Design review of a minibinder against RNA 2',3'-cyclic phosphodiesterase

The target is an RNA 2',3'-cyclic phosphodiesterase from the bacterial candidate phyla, with this sequence: MMRLFVAIKIPEDIRDELVAVEGKLAGIYRARWVKRDNIHLTLKFLGEVEEKRLGDTAKIVSEISKDNPGFDLNLENIGGFPNLKRPRVLWVGVQRGEKNTVCLMEQLEKNFARLGIKPEKREKNPHITLGRVKGPTRSSDKKGRDGVNKLTYKSRVFRADAISLIKSELTPRGAIHTVLERYALQQ

The site spans several strands and their neighbouring loops, and it is rich in arginine and lysine, with a few exposed hydrophobic side chains. The binder is a helical miniprotein of 64 residues, and it starts from this sequence: QELTELEEQFRDALFDYYEENNISDPKEFDRVREEIAEIDPRWSEIPDSVYSEFVKEILEELNQ

Here is the predicted structure of the unmutated complex.
């Protein structure tokens, strides 16, 4: 069994910017911050996949990559689930390329449902998780809420030119992500 | 209530497990408990009541 997901990898300079955003948010929230190497735009969690089914899994991702053009995207806006006052998750959104990203997410969900991989019930909302808030926030602290409203982020436009099949291994010190294969999108 | 470092590590791994396996049903409770315990044997000592509370919180966050 391997735990797998499909994602768009983020350019190194943009990942550095996102780590800097985490640093600013760490002045406001106490959180488990996503490590630089684990920053991805996740398209579909596949769950536990038997090794004998890796070929069928890879084939689906490859076919989707061949049928979808590369596209421009940028990251923009800092948010929180359920909200920025008492967030449990801190994230950055996708602005340009949001529809293309949702289209890939929908195709992955449909095709993997044929392999019995459970579809996600929630509306597709492309985002990159920056951190998960630990323990009680300073949600009653007005300084924290006022500070986060002043934070902004907007990346340069960059190219989504591939989707990647990634293995996740959980350790006591966090997840280790290993790229198994990269699939080029249409040019 | 402040969590111990061990409890925080456990909750973090548990969250990743539920998210990455796209689990939305608490019926997976016993199976996930067994699989997570293989990652770090010290997590087997965390009380079921604490585990159950973490699962409730995690599912609320994932289902928002």
């Amino acid at each position: 069994m391997m735990r797998l997901f499909v994602a768009i990898k983020i350019p190194e300079d943009i990942r550095d910017e996102l780590v800097a955003v985490e640093g600013k948010l760490a002045g406001i929230y106490r959180a488990r911050w996503v490590k630089r190497d684990n920053i991805h735009l996740t398209l579909k969690f596949l769950g536990e996949v038997e090794e004998k089914r890796l070929g069928d899994t890879a084939k689906i991702v490859s076919e989707i990559s061949k049928d979808n053009p590369g596209f421009d995207l940028n990251l923009e806006n800092i948010g929180g689930f359920p909200n920025l006052k008492r967030p449990r998750v801190l994230w950055v959104g996708v602005q340009r390329g949001e529809k293309n990203t949702v289209c890939l997410m929908e195709q992955l969900e449909k095709n993997f449902a044929r392999l019995g991989i459970k579809p996600e019930k929630r509306e597709k909302n492309p985002h990159i998780t920056l951190g998960r808030v630990k323990g009680p926030t300073r949600s009653s602290d007005k300084k924290g809420r006022d500070g986060v409203n002043k934070l902004t982020y907007k990346s340069r436009v960059f190219r989504a030119d591939a989707i990647s099949l990634i293995k996740s291994e959980l350790t006591p010190r966090g997840a280790i992500h290993t790229v198994l294969e990269r699939y080029a999108l249409q040019q | 209530q402040e969590l111990t470092e061990l409890e925080e590590q456990f909750r973090d791994a548990l969250f990743d497990y539920y998210e990455e396996n796209n689990i939305s049903d608490p019926k997976e409770f016993d199976r996930v408990r067994e699989e997570i315990a293989e990652i770090d044997p010290r997590w087997s000592e965390i009380p079921d009541s604490v585990y159950s509370e973490f699962v409730k919180e995690i599912l609320e966050e994932l289902n928002q």

In the starting model, the binder's first helix runs from target Arg30, Arg32 and Lys134 to target Arg3 and Phe45. The loop after it reaches target Lys118, and the end of the second helix rests against target Leu170, Thr171 and Pro172. All structures and binding outcomes here come from prediction rather than measurement. Each mutant is compared with the parent sequence, meaning the best design up to that point.

The Asn22Gln and Ser24Tyr mutant is predicted to grip the target more tightly than the starting design. Both substitutions lie in the loop after the first helix. Binder Asn22 hydrogen bonds to the backbone of target Lys118. The longer glutamine keeps that bond, adds others to target Lys44 and the Phe45 backbone, and lies against Phe45. Binder Tyr24 gives up the serine's bond to Lys118, but rests on target Lys121 and bonds to its backbone and to target Glu120. Binder Glu19 also gains a salt bridge to target Arg122. Greater reach may explain the gain, though neither substitution is tested alone. Both are carried forward.

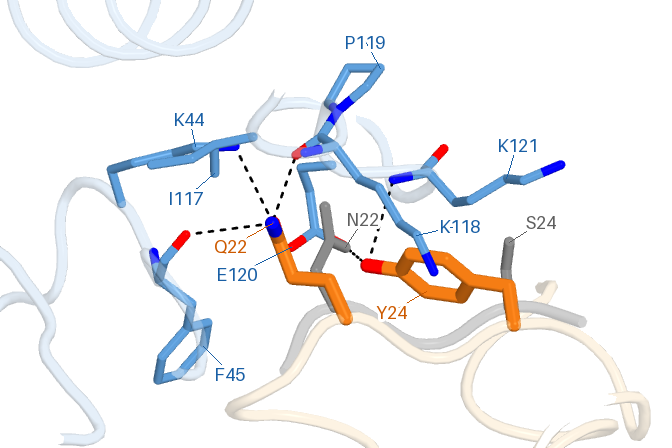
Asn22Gln and Ser24Tyr are shown near target Lys44, Phe45, Lys118, Glu120 and Lys121, with old side chains gray, new ones orange and target residues blue. The close-ups each come from a single predicted structure, whose polar contacts are dashed; only those that persist from model to model count as bonds in the text.

If Asn21Lys with Ile39Leu is tested, it should come out far behind the parent sequence. In the parent, binder Asn21 bonds to the backbone of target Glu48, and binder Ile39 fits against target Leu170, Thr171 and Pro172. The mutant cannot be placed reliably, so its contacts are unknown. Either added positive charge near a basic surface or a changed hydrophobic shape could be responsible, and neither substitution is kept.

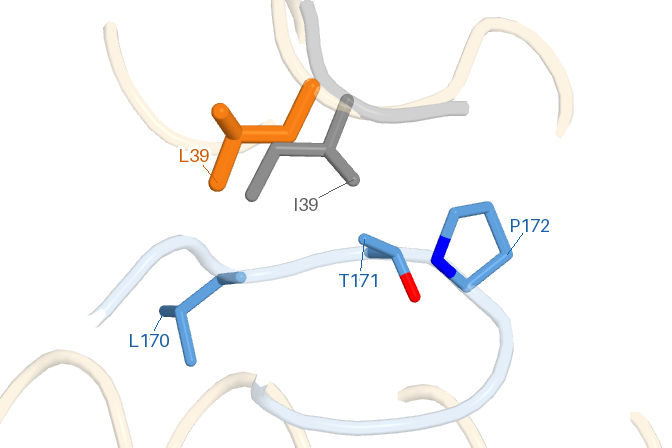
Ile39Leu is shown by target Leu170, Thr171 and Pro172, with the mutant laid onto the parent's pose.

The Phe15Tyr and Glu38Lys changes are predicted to help binding. Binder Phe15, in the first helix, lies against target Arg132, and tyrosine preserves that contact while adding a hydrogen bond. Binder position 38, in the second helix, makes no lasting contact with either side chain, and binder Tyr24 loses its bond to the target Lys121 backbone. The new hydroxyl is the most visible explanation, but the charge reversal may also contribute. Both substitutions join the parent sequence.

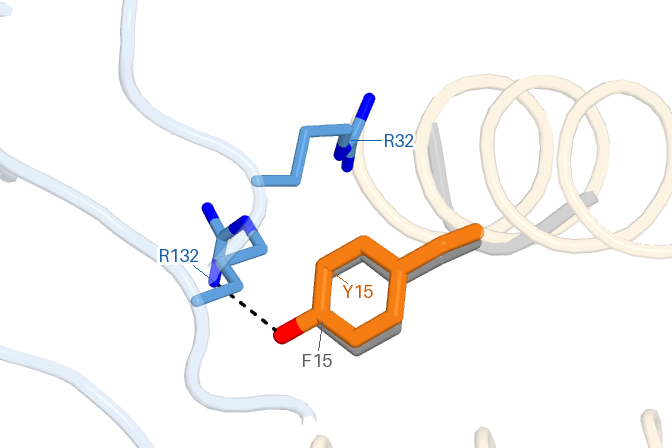
Phe15Tyr is shown beside target Arg32 and Arg132.

With Ala13Val, Phe29Ser and Ile36Met, the modelled grip is tighter than before. Binder Ala13 only grazes target Leu170, whereas the larger valine settles against it from the first helix. In the binder's second helix, position 29 has no steady contact before or after, and Met36 loses the isoleucine's faint touch on Leu170. Better cover of that leucine by Val13 is a plausible cause, although the three effects cannot be separated. All three are carried forward.

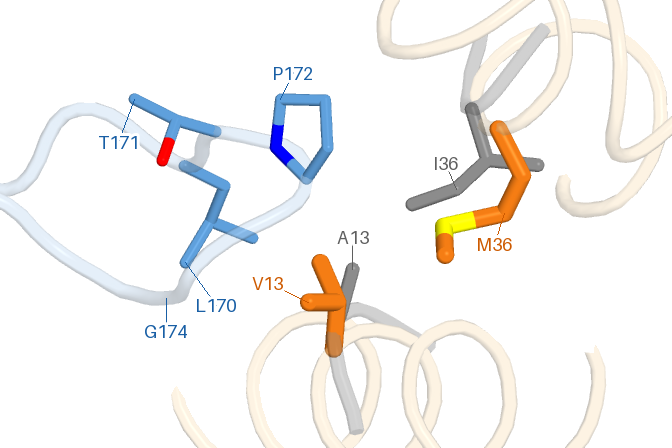
Ala13Val and Ile36Met are shown near target Leu170, Thr171, Pro172 and Gly174.

A mutant carrying Tyr17Asn and Tyr24Trp should fall far behind the parent sequence if tested. Binder Tyr17, in the first helix, spans target Arg3 and Leu170. The mutant docks differently, with Asn17 against target Leu170 and Gly174, bonding to the backbones of Thr171 and Ala175 and, through its own backbone, to Arg3. Binder residue 24 moves from target Lys121 to Leu170. The shift suggests that the Tyr17 ring helps set the original pose, though the tryptophan may share the blame. The parent stands.

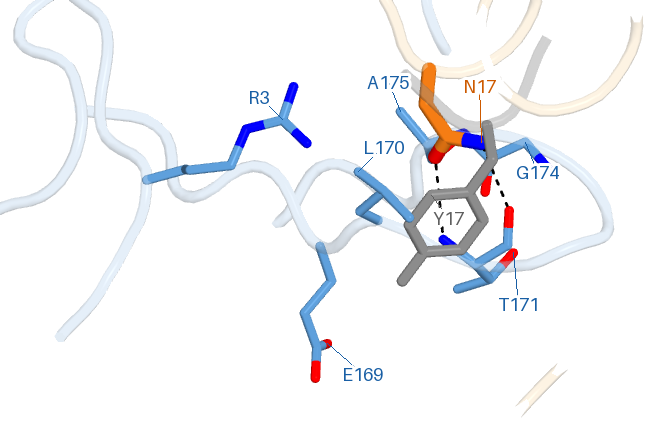
Tyr17Asn is shown among target Arg3, Leu170, Thr171, Gly174 and Ala175, with the old binder laid onto the new pose.

Together, Val13Thr and Gln22His are predicted to hurt binding badly. Binder Thr13 still meets target Leu170, but brings a hydroxyl to a hydrophobic contact. Binder His22 retains the packing and backbone bond at target Phe45 and loses the bond to the Lys118 backbone. A rigid ring may be less able than an amide to link those two stretches of the target. Both substitutions are dropped.

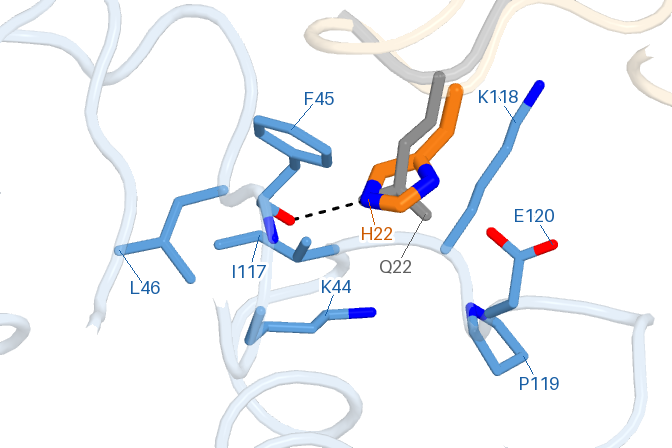
Gln22His is shown with target Lys44, Phe45 and Lys118.

The Tyr15Phe and Gln22Asn mutant's predicted grip is about as tight as the parent's. Both substitutions restore starting residues. Binder Phe15 stays against target Arg132 without the hydrogen bond, and binder Asn22 now bonds to the backbones of both target Phe45 and Lys118, though it no longer packs against Phe45. A new salt bridge from binder Glu28 to target Lys118 may offset these losses. Neither the hydroxyl nor the longer amide appears essential in this background, but the parent keeps Tyr15 and Gln22.

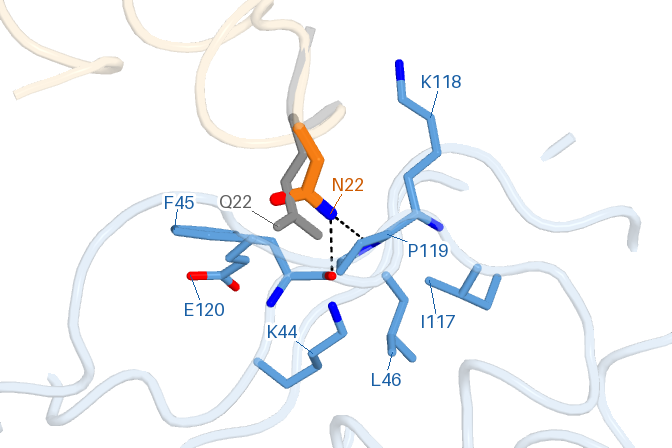
Gln22Asn is shown with target Lys44, Phe45 and Lys118.

If Glu19Arg and Glu20Leu are tested together, they should trail the parent sequence by a wide margin. Near the end of the binder's first helix, Glu19 pairs with target Arg122, while Glu20 pairs with target Arg3 and bonds to Ser168. Both replacements still touch target Phe45, and Leu20 keeps the backbone bond to target Gly47 and lies against Ser168 and Leu170. The salt bridges disappear, however, as do the hydrogen bonds from binder Tyr15 and Asn21. Packing apparently cannot replace charge pairing here, and the mutant is set aside.

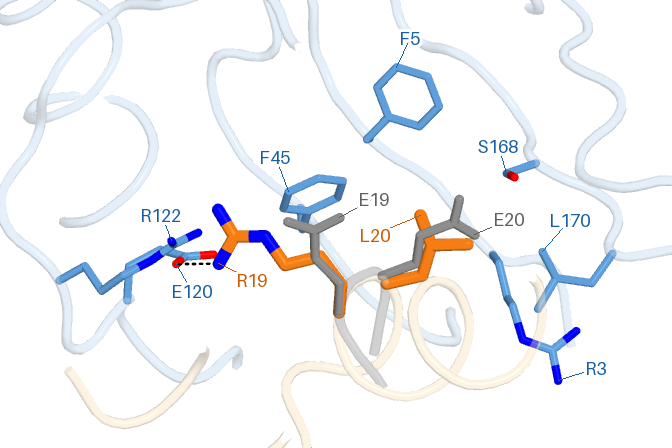
Glu19Arg and Glu20Leu are shown near target Arg3, Phe45, Arg122, Ser168 and Leu170.

The Tyr17Gln and Asn63Gln changes are expected to hurt binding severely. No dependable pose emerges to show the new contacts. In the parent, binder Asn63 in the fourth helix only brushes target Lys121, whereas binder Tyr17 lies across target Arg3 and Leu170. Loss of the ring is the likelier cause, in line with the earlier Tyr17Asn mutant. The parent is unchanged.

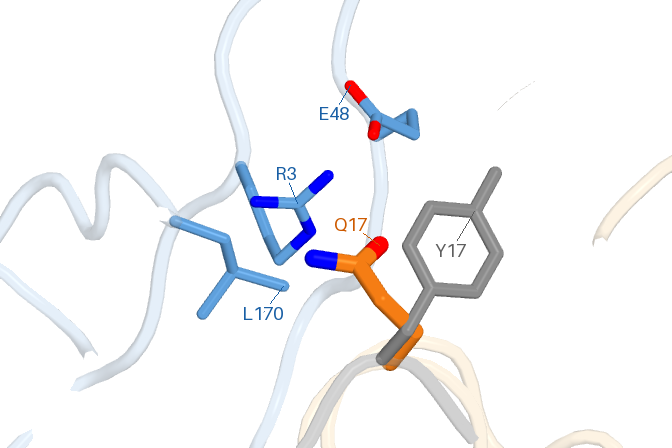
Tyr17Gln is shown near target Arg3, Glu48 and Leu170, with the mutant laid onto the parent's pose.

With Tyr15Phe, Gln22Asn and Tyr24Asp, the computed grip is about the same as before. Binder Phe15 loses the hydrogen bond to target Arg132, and binder Asn22 bonds only to the target Phe45 backbone. Binder Asp24 trades contact with target Lys121 for a salt bridge to Lys118, and binder Glu61 gains one to target Arg132. These charge pairs may make up for the missing bonds, which suggests that there is more than one way to hold the Lys118 loop. The substitutions are not adopted.

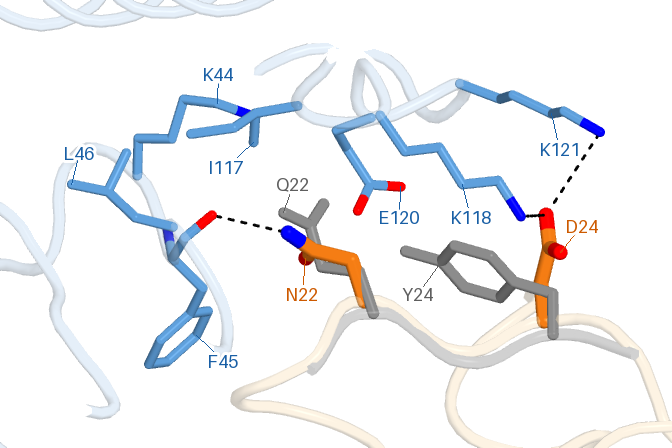
Gln22Asn and Tyr24Asp are shown by target Phe45, Lys118, Glu120 and Lys121.

The Asp16Ser and Glu20Val mutant should come out behind the parent sequence in a test. Binder Asp16 rests on target Leu170, while Ser16 instead makes a hydrogen bond involving the backbone with target Arg3. Binder Val20 keeps the packing with target Arg3 and Phe45 and the backbone bond to Gly47, but cannot form the salt bridge or the Ser168 bond. Binder Asn21 and Gln22 also lose their bonds to target Glu48 and Phe45, respectively. This again points to the carboxylate at position 20, and the parent is retained.

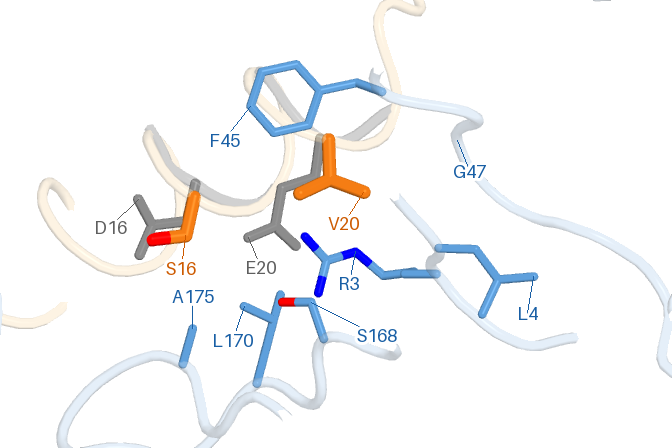
Asp16Ser and Glu20Val are shown with target Arg3, Phe45, Gly47, Ser168 and Leu170.

The combination of Asp12Val, Asp16Ile and Asn21Phe is predicted to hurt binding greatly. All three new side chains in the first helix find contacts: Val12 with target Arg32 and Lys134, Ile16 with target Arg132 and Leu170, and Phe21 with target Arg3 and Glu48. Yet the salt bridges from binder Asp12 to Arg32 and Lys134 are gone, along with the hydrogen bonds of binder Asn21, Tyr15 and Gln22. Covering charged target residues without giving them polar partners is probably costly. None of the three is kept.

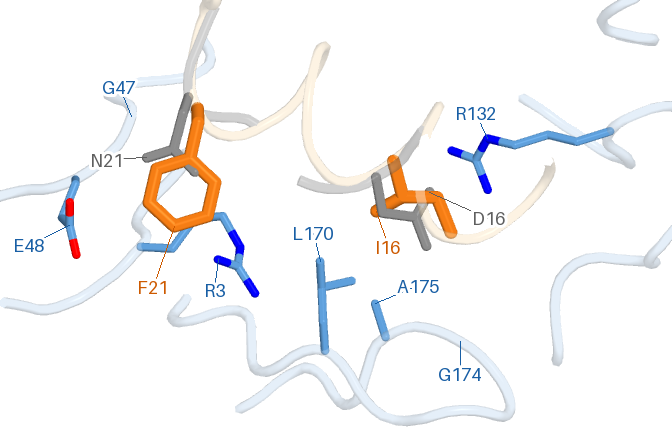
Asp16Ile and Asn21Phe are shown near target Arg3, Glu48, Arg132 and Leu170.

The Asp16Glu and Gln22His mutant's modelled grip is far looser than the parent's. Binder Glu16 keeps the aspartate's charge and its contact with target Leu170. Binder His22 touches target Phe45 and Lys118 but again misses the Lys118 backbone bond, and binder Tyr15 loses its bond to target Arg132. Histidine has now fared poorly alongside two different, fairly conservative substitutions, which makes it the main suspect. The parent stays as it is.

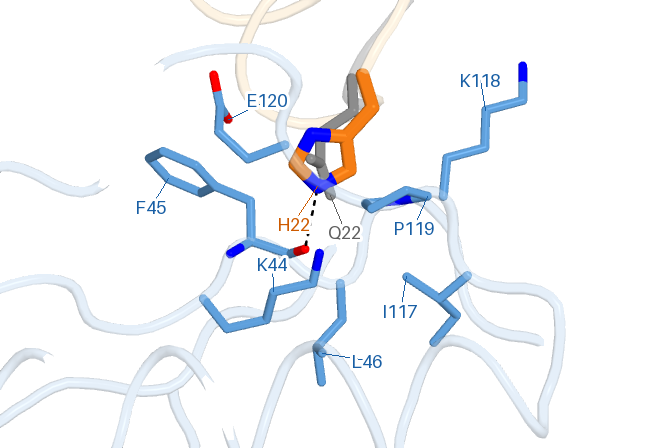
Gln22His is shown among target Phe45, Ile117, Lys118 and Pro119.

If Tyr24Glu, Ile39Asn and Leu62Asp are tested, the mutant should finish far behind the parent sequence. Its position on the target is too uncertain to read contacts from. In the parent, binder Tyr24 rests on target Lys121, binder Leu62 only skims target Arg122, and binder Ile39 covers target Leu170 through Pro172. Since an acid at position 24 is tolerated in the Tyr24Asp mutant, suspicion falls mostly on the polar replacement for Ile39. All three are discarded.

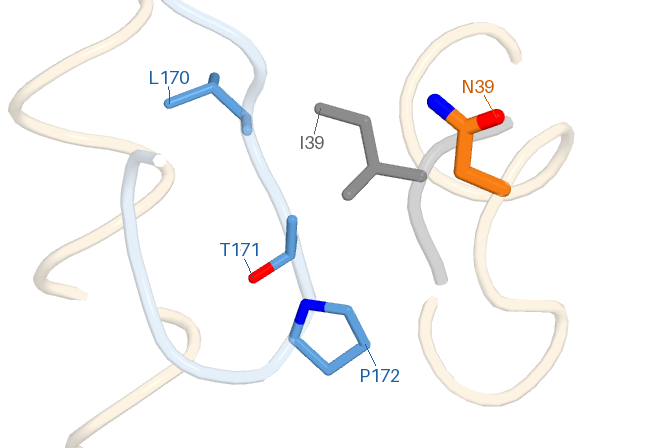
Ile39Asn is shown beside target Leu170, Thr171 and Pro172.

The Gln22Tyr and Asp40Val changes are computed to weaken binding sharply. Binder Tyr22 lies against target Phe45 and Glu120 but makes neither of the glutamine's bonds to the target backbone. In the loop after the second helix, binder Val40 largely loses the aspartate's contact with target Pro172. Binder Gln9 and Val13 pick up contact with that proline, which apparently does not compensate. Neither substitution goes forward.

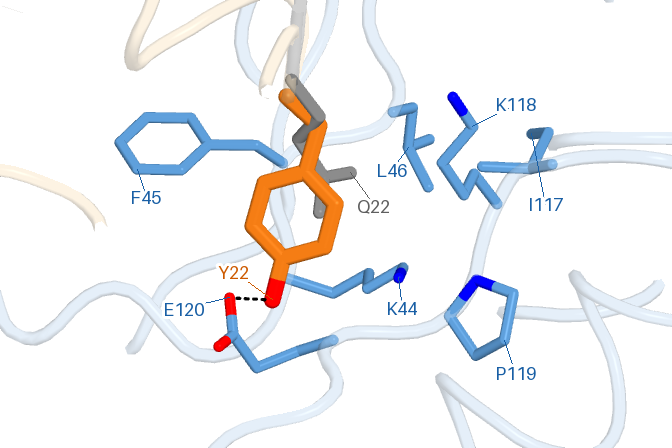
Gln22Tyr is shown with target Phe45, Lys118 and Glu120.

With Gln9Ile, Asn21Glu and Tyr24Arg, the predicted grip is much looser than before. Binder Ile9 swaps a faint touch on target Pro172 for contact with Arg32, and binder Arg24 leaves target Lys121 to pair with Glu120. Binder Glu21 keeps the bond to the target Glu48 backbone and pairs with Arg3, but sits close to the negative charge of Glu48. That repulsion, and the lost bond from binder Tyr15 to target Arg132, may contribute, though the contacts do not readily explain so large a drop. The parent is retained.

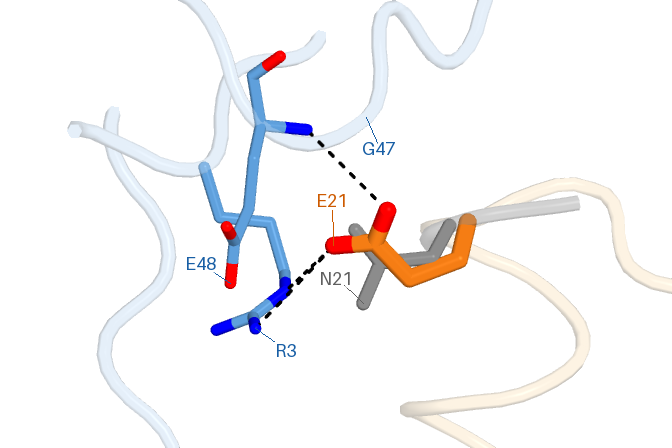
Asn21Glu is shown near target Arg3, Gly47 and Glu48.

A test of Tyr15Asp, Glu19Asp and Glu20Trp should put the mutant far behind the parent sequence. There is no trustworthy model of this complex, so any explanation rests on the parent's contacts. The substitutions remove the ring against target Arg132, shorten the acid that reaches target Arg122, and put a bulky indole where glutamate engages target Arg3 and Ser168. Any of these could disrupt docking, and none is adopted.

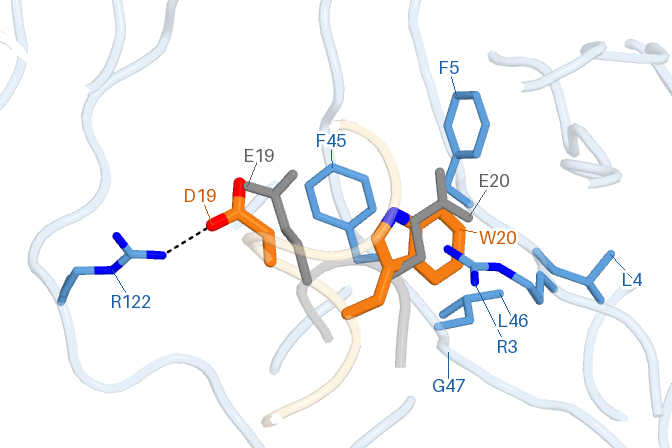
Glu19Asp and Glu20Trp are shown with target Arg3, Phe45, Gly47 and Arg122.

The Arg11Gln, Gln22Phe and Tyr24Gln changes are predicted to hurt binding. Binder position 11 hardly reaches target Lys134 with either side chain. Binder Phe22 lies along target Lys118, Pro119 and Glu120 without the glutamine's hydrogen bonds, and binder Gln24 leaves target Lys121 for a marginal contact with Lys118. As in the other mutants with a ring at position 22, packing seems a poor exchange for the amide's bonds. The substitutions are not kept.

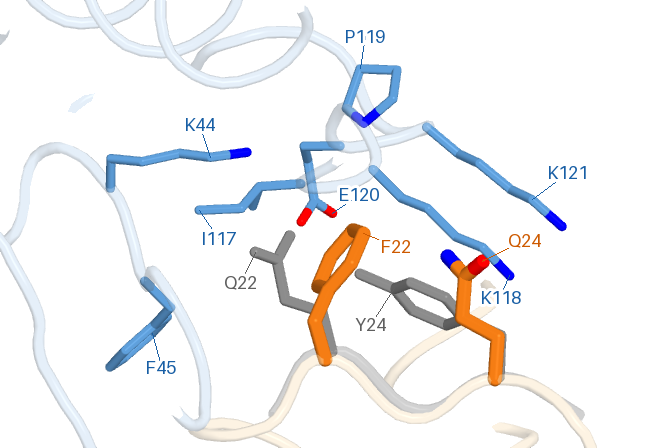
Gln22Phe and Tyr24Gln are shown near target Phe45, Lys118, Pro119, Glu120 and Lys121.

The best design overall carries Ala13Val, Phe15Tyr, Asn22Gln, Ser24Tyr, Phe29Ser, Ile36Met and Glu38Lys. It is predicted to bind far better than the starting design, and its interface is modelled with confidence. Its sequence is: QELTELEEQFRDVLYDYYEENQIYDPKESDRVREEMAKIDPRWSEIPDSVYSEFVKEILEELNQ

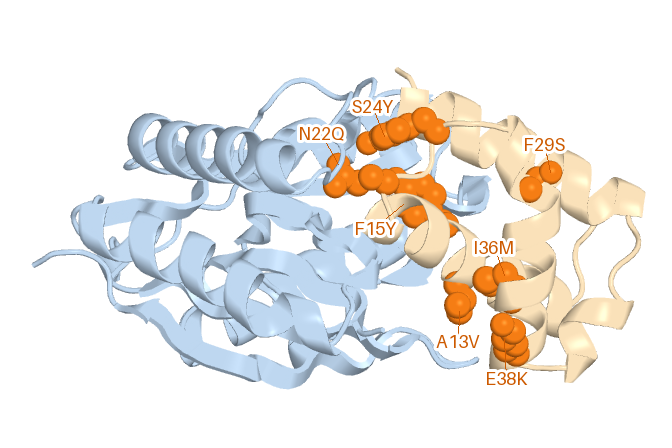
The whole final complex is shown with the target pale blue, the binder pale orange and the side chains that differ from the start as orange spheres.

The predictions favor a binder whose first helix presents acids to the target's basic residues: Glu8 to Arg30 and Lys134, Asp12 to Arg32 and Lys134, Glu19 to Arg122, and Glu20 to Arg3. Glu20 has the most support, since every mutant that replaces it falls behind. Hydrophobic contact is favored around target Leu170 and Pro172, supplied by binder Val13, Tyr17, Ile39 and Trp43, with Asp16 and Asp40 alongside. Binder position 15 suits tyrosine or phenylalanine against target Arg132. Where the first helix ends, the models prefer neutral amides that bond to the target backbone, with asparagine at binder position 21 and glutamine or asparagine at 22. Position 24 can take a tyrosine against target Lys121 or, in the one combination tried, an aspartate paired with Lys118.

Because every mutant combines substitutions, these preferences are inferences. With that limit, the predictions argue against rings at binder position 22, smaller polar residues in place of Tyr17, leucine or asparagine in place of Ile39, charged or aromatic residues at 21, and trading the first helix's acids for hydrophobic or basic side chains.